Client: The target is the Arm DNA-binding domain-containing protein from Burkholderiales.

Target sequence: MPKRVSELTALQLKSLKNGVHNVGGVKGLYFKKTNTQARFFLRYSDVSGRHDFSLGSYPQLSLSQARKAAFETWQQINSGKDPIRETEEER

Starting nanobody, numbered sequentially along the chain: QVQLVETGGGLVQPGGSLKLSCAASGSIDRISVMGWYRQAPGKQRELVATMGIIVGTTSEDSVKGRFTISRDNAKNTVYLQMNSLKPEDTAVYYCNADVSRRTLEDYWGQGTQVTVSS

Co-folded model of the target and the binder:
Amino acid sequence: MPKRVSELTALQLKSLKNGVHNVGGVKGLYFKKTNTQARFFLRYSDVSGRHDFSLGSYPQLSLSQARKAAFETWQQINSGKDPIRETEEER
Amino acid sequence: QVQLVETGGGLVQPGGSLKLSCAASGSIDRISVMGWYRQAPGKQRELVATMGIIVGTTSEDSVKGRFTISRDNAKNTVYLQMNSLKPEDTAVYYCNADVSRRTLEDYWGQGTQVTVSS
């Protein structure tokens, strides 16, 4: 039975090496780890190219919270909105 | 292309307060997360508090209830209000910003020293 190796668990996040990792669970959700920080970002593309949009820092932003934030961000992108501009007007 | 400048550090007695400021300048239109880290002597740099666009504020448990992160959108400045300071809060405090463009980039300030001692 094939296993989706890109859908990470919370335990697997703790053991990841430095670098950029596909998290799975939501399209375009990645985890970037360096020696000083770890954070989730959403990768998407539009007519101007690829964008890496930071969602927040781990571990204060949990895996489940990151997946929820990524889903909400996709809703904005799919409606033609820019996620950065949405915070200037409470939604 | 983003510059971060911290101010507000200093020497304070236990129980005192300080307010740190981090002003962002340059190509700031795509900043999506700002926050504060600190590094005490002999320790690794640790996250203190962040403020993001989608997910609001977060803070480390050890500072919860004592430190408050806030933002002035007109000035592109984040603040860290530090109350009830303890000697263990002594560290260099660094501002950090995530810039959400083609690739995710982050920028750091030079740091500001906070010393809590009688």
């Amino acid at each position: 039975m094939p296993k989706r190796v890109s859908e990470l668990t919370a335990l697997q996040l703790k053991s990841l090496k430095n670098g950029v990792h596909n998290v799975g669970g939501v399209k375009g959700l990645y985890f970037k780890k360096t020696n000083t920080q770890a954070r989730f970002f959403l990768r998407y593309s539009d007519v101007s190219g690829r964008h890496d949009f930071s969602l927040g820092s781990y571990p204060q932003l949990s895996l489940s919270q990151a997946r929820k934030a990524a889903f909400e961000t996709w809703q904005q992108i799919n409606s033609g909105k820019d996620p950065i501009r949405e915070t200037e007007e409470e939604r | 292309q983003v510059q971060l400048v911290e101010t507000g550090g200093g020497l304070v007695q236990p129980g005192g307060s300080l307010k740190l400021s981090c002003a962002a300048s340059g190509s700031i239109d795509r900043i999506s997360v700002m926050g504060w880290y600190r590094q005490a002597p002999g320790k690794q740099r640790e996250l203190v508090a962040t403020m993001g666009i989608i997910v609001g504020t977060t803070s480390e448990d050890s500072v919860k209830g004592r430190f408050t992160i806030s933002r002035d959108n007109a000035k592109n400045t984040v603040y860290l209000q530090m109350n009830s300071l303890k000697p263990e809060d002594t560290a260099v405090y660094y501002c950090n910003a995530d810039v959400s463009r083609r690739t995710l980039e982050d920028y750091w300030g030079q740091g500001t020293q906070v010393t809590v001692s009688s």

Consultant: All structures and binding effects here are predictions from modelled interfaces, not measurements.

Client: The first mutant changes the nanobody's S to N at position 32 in CDR1 and I to F at position 54 in CDR2. Both original residues lie against target F53, and I54 also meets target A69. What happens?

Consultant: The pair is predicted to impair binding, so the starting design remains the template. No reliable binding mode emerges. Two larger side chains may crowd target F53.

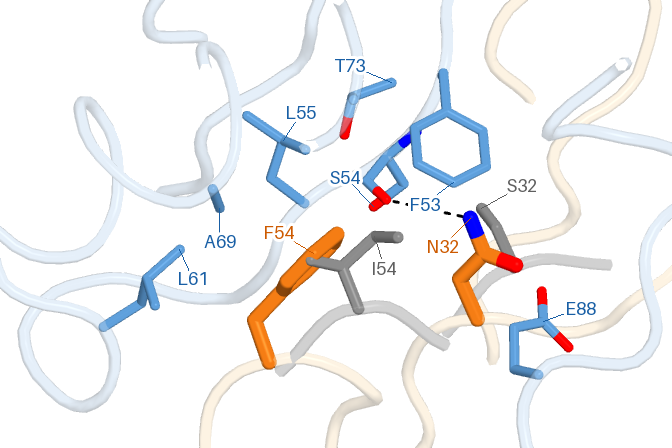
Positions 32 (S to N) and 54 (I to F) near target F53 and A69, with old side chains gray, new ones orange and target residues blue. Here and below, any dashes link polar atoms that lie close in one sampled model; the text follows the consensus of the predictions, so the two can differ.

Client: Next, in CDR3, D to E at position 98 and R to Y at position 102? D98 forms a salt bridge with target R39 and a hydrogen bond with target S54. R102's backbone bonds to target R50.

Consultant: Predicted binding is impaired, and the placement is uncertain. Glutamate keeps the charge, but its extra carbon may misalign it. The tyrosine could equally be responsible.

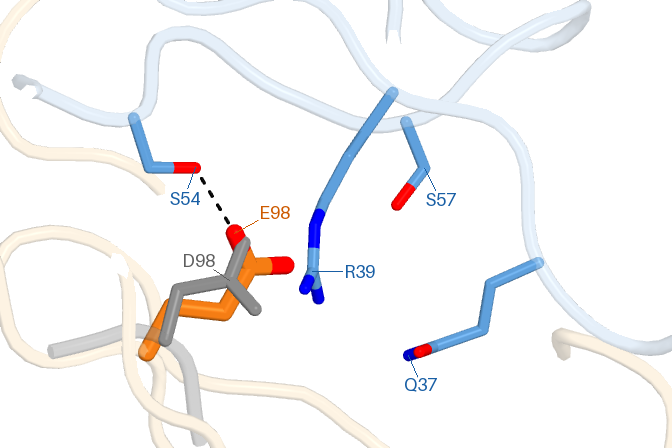
D to E at position 98, with target R39 and S54.

Client: What about S to G at position 32, against target F53, and T to M at position 58 in CDR2, against target Q60?

Consultant: This is predicted to impair binding too. The model settles on no dependable arrangement, leaving the cause unclear.

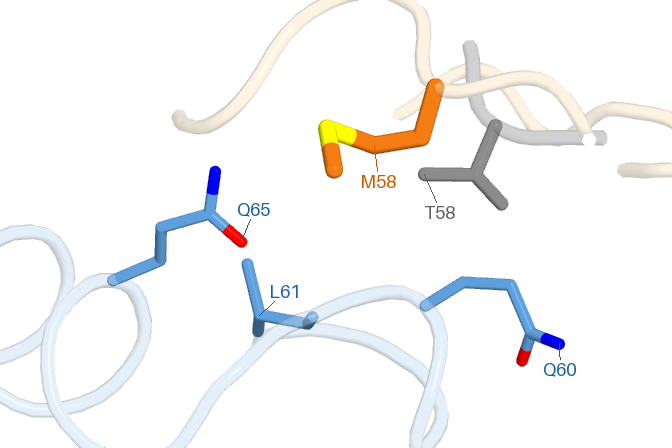
T to M at position 58, with target Q60 and L61.

Client: And D to W at position 98 with D to K at position 106? Both CDR3 aspartates pair with target R39.

Consultant: Binding is predicted to be greatly impaired, with no trustworthy complex. R39 probably needs acidic partners, and here it is offered a bulky ring and another positive charge.

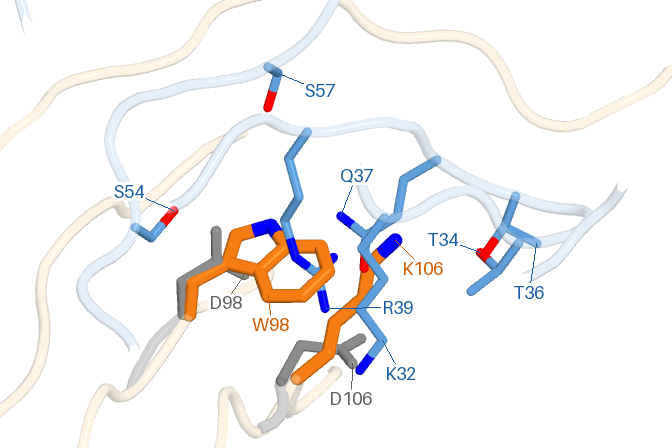
D to W at position 98 and D to K at position 106, laid onto the template's pose near target Q37 and R39.

Client: How about G to S at position 52 in CDR2 and S to A at position 100 in CDR3? G52 has no lasting contact. S100 touches target F53 and bonds to the target's S54 backbone.

Consultant: These are predicted to improve binding, and the mutant becomes the template. S52 hydrogen-bonds to the backbone of target L55, while A100 keeps the F53 contact but loses its hydrogen bond. Nanobody R30 also bonds to target H51. Small residues plausibly suit this exposed strand, though neither mutation is isolated.

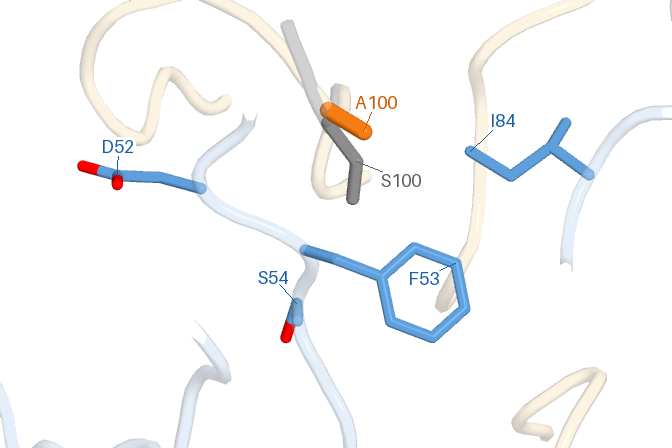
S to A at position 100, with target F53 and S54.

Client: Now D to Y at position 29 in CDR1, which grazes target I84, plus D to E at position 98, the partner of target R39 and S54?

Consultant: The prediction is severely impaired binding, without a credible docking. Both mutants containing E98 behave poorly, suggesting that the acid's length matters, although each has a second mutation.

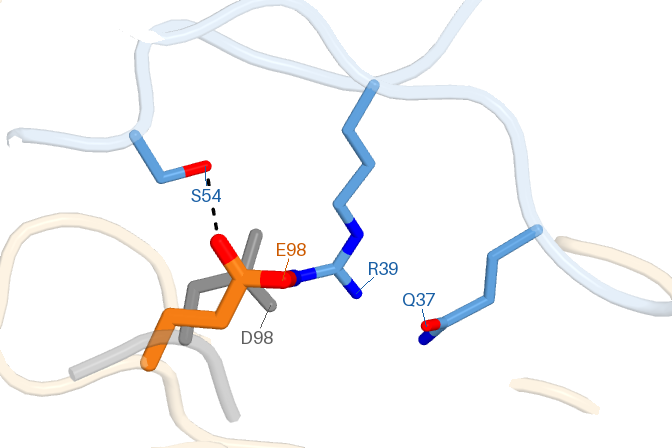
D to E at position 98, with target Q37, R39 and S54.

Client: Take I to K at position 53 in CDR2 and R to G at position 101 in CDR3. I53 rests on target F53 and I84, and R101 pairs backbone to backbone with target D52.

Consultant: Predicted binding improves, making this the new template. K53 bonds to the backbone of target I84, and G101 keeps the D52 pairing, which needs no side chain. Nanobody I54 gains target L55, and A100 gains target I84. The binder may sit more closely, through either mutation.

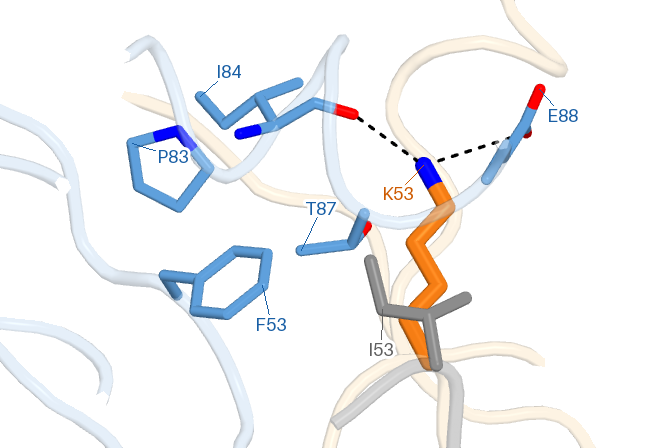
I to K at position 53, with target F53, P83 and I84.

Client: What of S to T at both positions 32 and 52? S32 now touches target F53 and S54 and bonds to the S54 backbone. S52 bonds to the target's L55 backbone.

Consultant: The threonines are predicted to impair binding. Both hydrogen bonds disappear: T32 keeps only F53, and T52 merely brushes target L55 and G56. The added methyl groups may fit awkwardly against the strand.

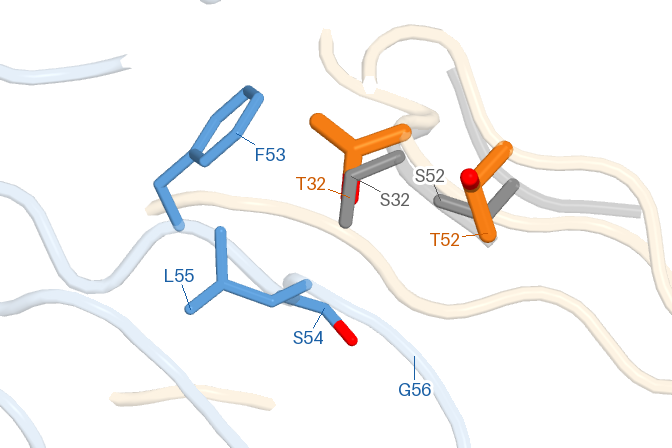
S to T at positions 32 and 52, with target F53 through G56.

Client: Suppose we make S to R at position 32, beside target F53 and S54, and T to S at position 103 in CDR3, which skims target R50 and D52?

Consultant: That is predicted to impair binding sharply. R32 keeps F53 but leaves S54 for target I84, while nanobody R30 and K53 lose their I84 contacts. S103 stays marginal. The long arginine probably displaces its neighbours.

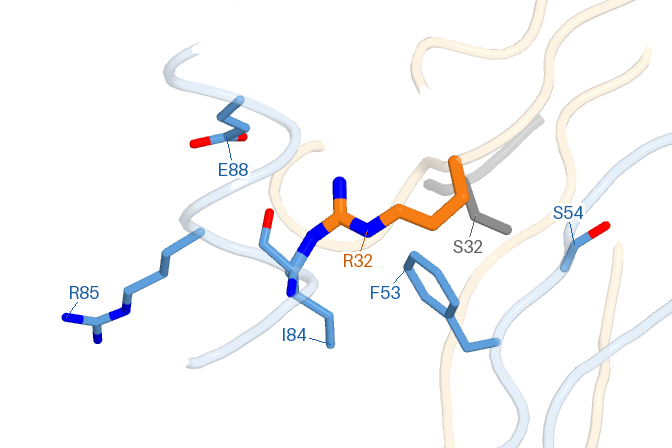
S to R at position 32, with target F53, S54 and I84.

Client: Then I to L at position 54 and D to T at position 98? I54 contacts target F53, L55 and A69, and D98 holds target R39 and S54.

Consultant: Expect greatly impaired binding. L54 keeps F53 but trades L55 and A69 for target T73. T98 hydrogen-bonds to R39 without a salt bridge, and nanobody S32, N96 and L104 each lose a hydrogen bond. Lost charge and altered shape could both contribute.

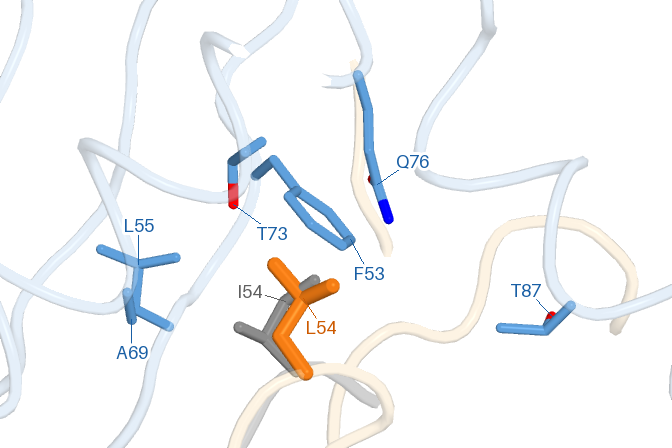
I to L at position 54, with target F53, L55, A69 and T73.

Client: How does S to N at position 32 fare with G to R at position 101? S32 bonds to the target's S54 backbone, and G101 to its D52 backbone.

Consultant: Binding is predicted to be heavily impaired, and no convincing pose appears. Earlier templates dock with R101, whereas neither N32 mutant docks reliably, so asparagine is the likelier suspect.

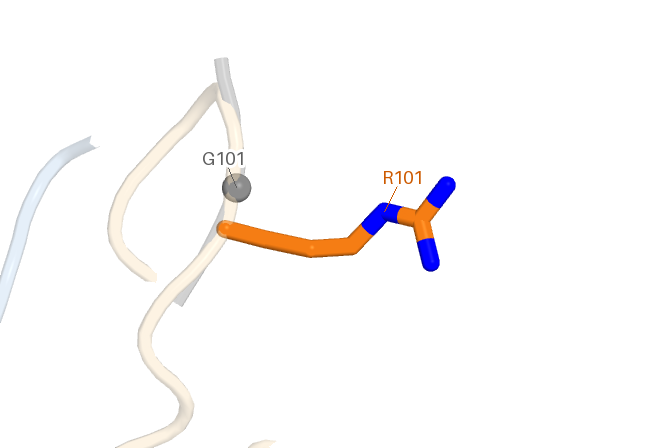
G to R at position 101, with no target residue close enough to draw.

Client: Consider V to E at position 33 in CDR1 and T to E at position 103. V33 leans on target S54, and T103 hardly reaches target R50 and D52.

Consultant: This mutant is predicted to improve binding and takes over as the template. E33 forms a salt bridge with target R39, hydrogen-bonds to target S54 and S57, and touches target G56. E103 remains peripheral. Nanobody K53 loses its bond to target I84, but R30 pairs with target D82. An acid reaching this polar, positive patch is the likely benefit, though it is not tested alone.

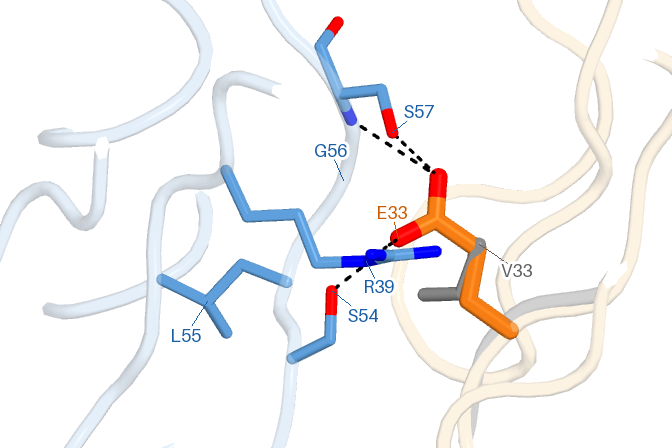
V to E at position 33, with target R39, S54, G56 and S57.

Client: What about I to M at position 54 and L to E at position 104 in CDR3? I54 now meets target F53, L55 and P83, while L104 covers target F41, D52 and F53.

Consultant: Together they are predicted to impair binding substantially. M54 swaps P83 for target E72 and T73. E104 gains a salt bridge with target K32 but leaves both phenylalanines, and nanobody R30 loses its pairing with target D82. The new charge pair probably cannot replace the hydrophobic packing.

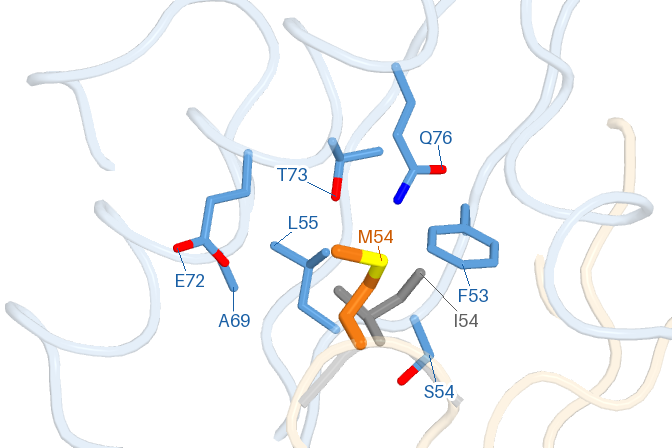
I to M at position 54, with target F53, L55, E72 and T73.

Client: And R to K at position 102 with D to W at position 106? R102 makes a backbone bond to target R50, close to its like charge, and D106 pairs with target R39.

Consultant: Predicted binding is badly impaired. K102 preserves the backbone bond. W106 lies against target K32, T34 and Q37, but the salt bridge is gone, as is the bond from nanobody Y37 to target Q37. Those polar losses probably outweigh the added surface.

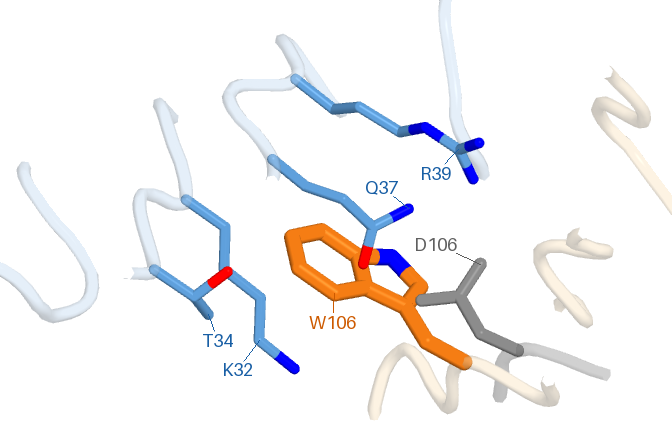
D to W at position 106, with target K32, T34, Q37 and R39.

Client: Next, D to S at position 29, at the fringe of target I84, and I to L at position 54, against target F53, L55 and P83?

Consultant: These are predicted to impair binding. S29 stays at the fringe, while L54 retains only F53. Isoleucine's branching seems to fit this hydrophobic patch better.

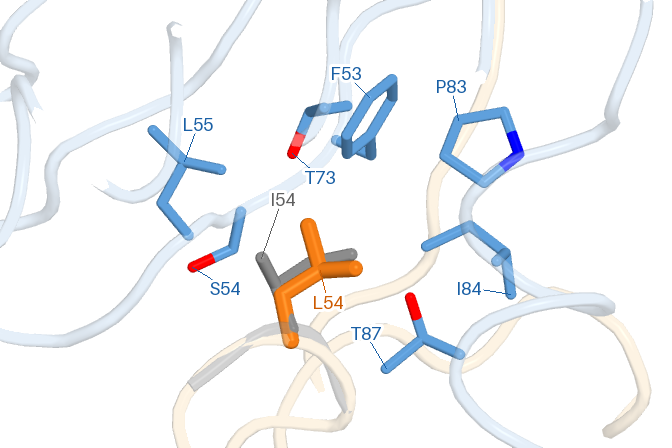
I to L at position 54, with target F53, L55 and P83.

Client: How about S to T at position 52, bonded to the target's L55 backbone, and L to I at position 104, on target F41, D52 and F53?

Consultant: Binding is predicted to be strongly impaired. Yet both new residues keep those contacts, so they do not explain the size of the drop. Nanobody E33 loses its bond to target S54, perhaps reflecting a shift along the strand.

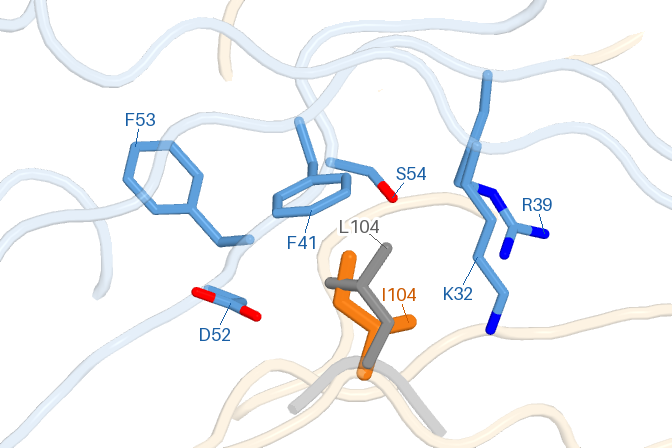
L to I at position 104, with target F41, D52 and F53.

Client: What happens with N to R at position 96 in CDR3 and D to S at position 106? N96 hydrogen-bonds to target Q37 and R39, and D106 pairs with R39.

Consultant: The model predicts impaired binding. R96 puts a positive charge beside R39, S106 offers only a hydrogen bond, and nanobody E33 loses its salt bridge too. Repulsion and lost charge pairing are the likely causes.

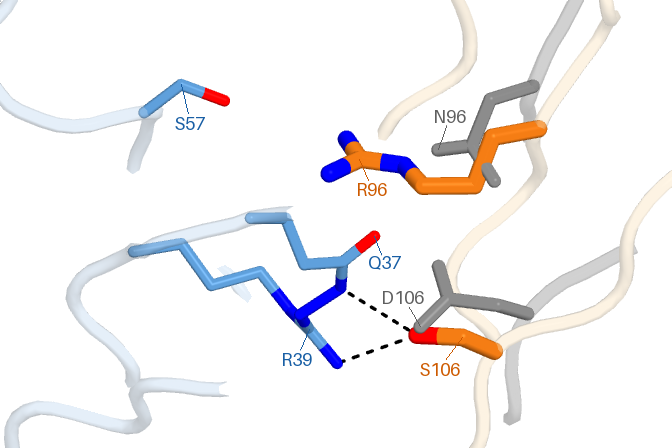
N to R at position 96 and D to S at position 106, with target Q37 and R39.

Client: And E to K at position 33 with L to I at position 104? E33 engages target R39, S54, G56 and S57, and L104 sits on target F41, D52 and F53.

Consultant: This combination is predicted to impair binding. K33 bonds to target Q37 and S57 but cannot pair with R39, and nanobody N96 loses its R39 bond. I104 keeps all three contacts and adds a backbone bond to target K32, making the charge reversal the more plausible cause.

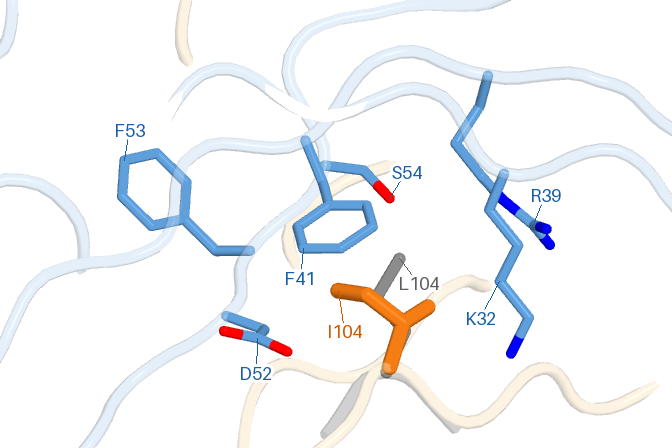
L to I at position 104, with target K32, F41, D52 and F53.

Client: What about S to P at position 59 in CDR2, which only brushes target Q60, with L to I at position 104, again over target F41, D52 and F53?

Consultant: Predicted binding is essentially unchanged, and the template stays. P59 makes no consistent contact, while I104 keeps its partners and also touches target K32. Isoleucine appears tolerated, which points toward T52 and K33 in the earlier I104 mutants.

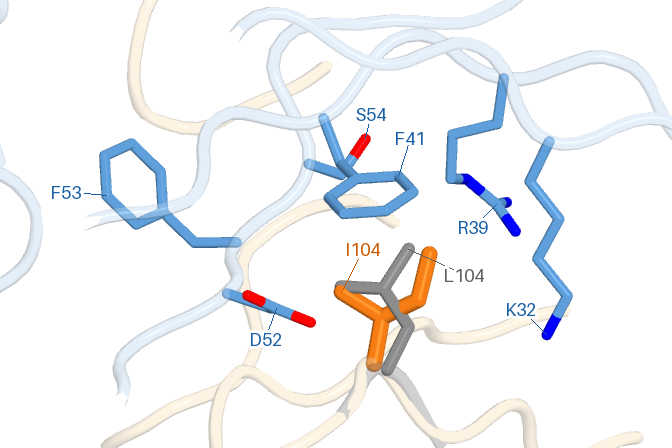
L to I at position 104, with target K32, F41, D52 and F53.

Client: Which design is best overall?

Consultant: The template carrying E33, S52, K53, A100, G101 and E103. It is predicted to improve binding greatly over the start, with a confidently modelled interface.

Its sequence is: QVQLVETGGGLVQPGGSLKLSCAASGSIDRISEMGWYRQAPGKQRELVATMSKIVGTTSEDSVKGRFTISRDNAKNTVYLQMNSLKPEDTAVYYCNADVAGRELEDYWGQGTQVTVSS

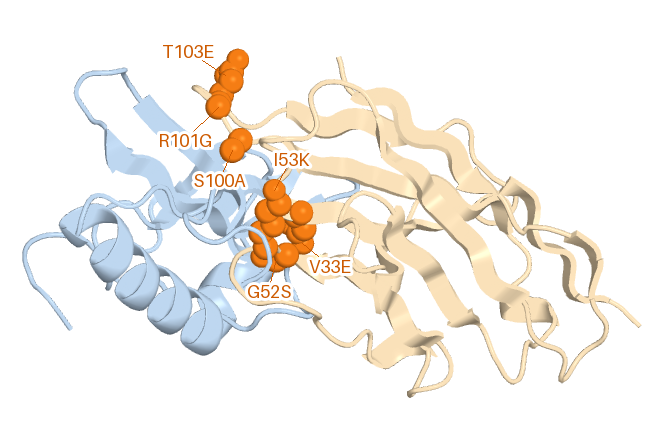
The final complex, target pale blue and nanobody pale orange, with side chains that differ from the start as orange spheres.

Client: What does this target want from a binder?

Consultant: The predictions favor acids around target R39: glutamate at binder position 33 and aspartates at 98 and 106. Binder N96 adds hydrogen bonds to target R39 and Q37, and framework Y37 also bonds to Q37.

Along the target strand from R50 to S57, they favor small serines at binder positions 32 and 52 that bond to its backbone, alanine at 100, and backbone hydrogen bonds from 101 and 102. Hydrophobic contact comes from isoleucine at 54, against target F53, L55 and P83, and leucine or isoleucine at 104, against target F41 and F53. Binder R30, V55 and T58 hold the target's loops at the edges.

They disfavor positive charge or lost acids near target R39, a longer acid at binder position 98, larger residues at 32 and 52, replacing isoleucine at 54, and an acid at 104. Because every mutant pairs two mutations, these individual preferences remain inferences.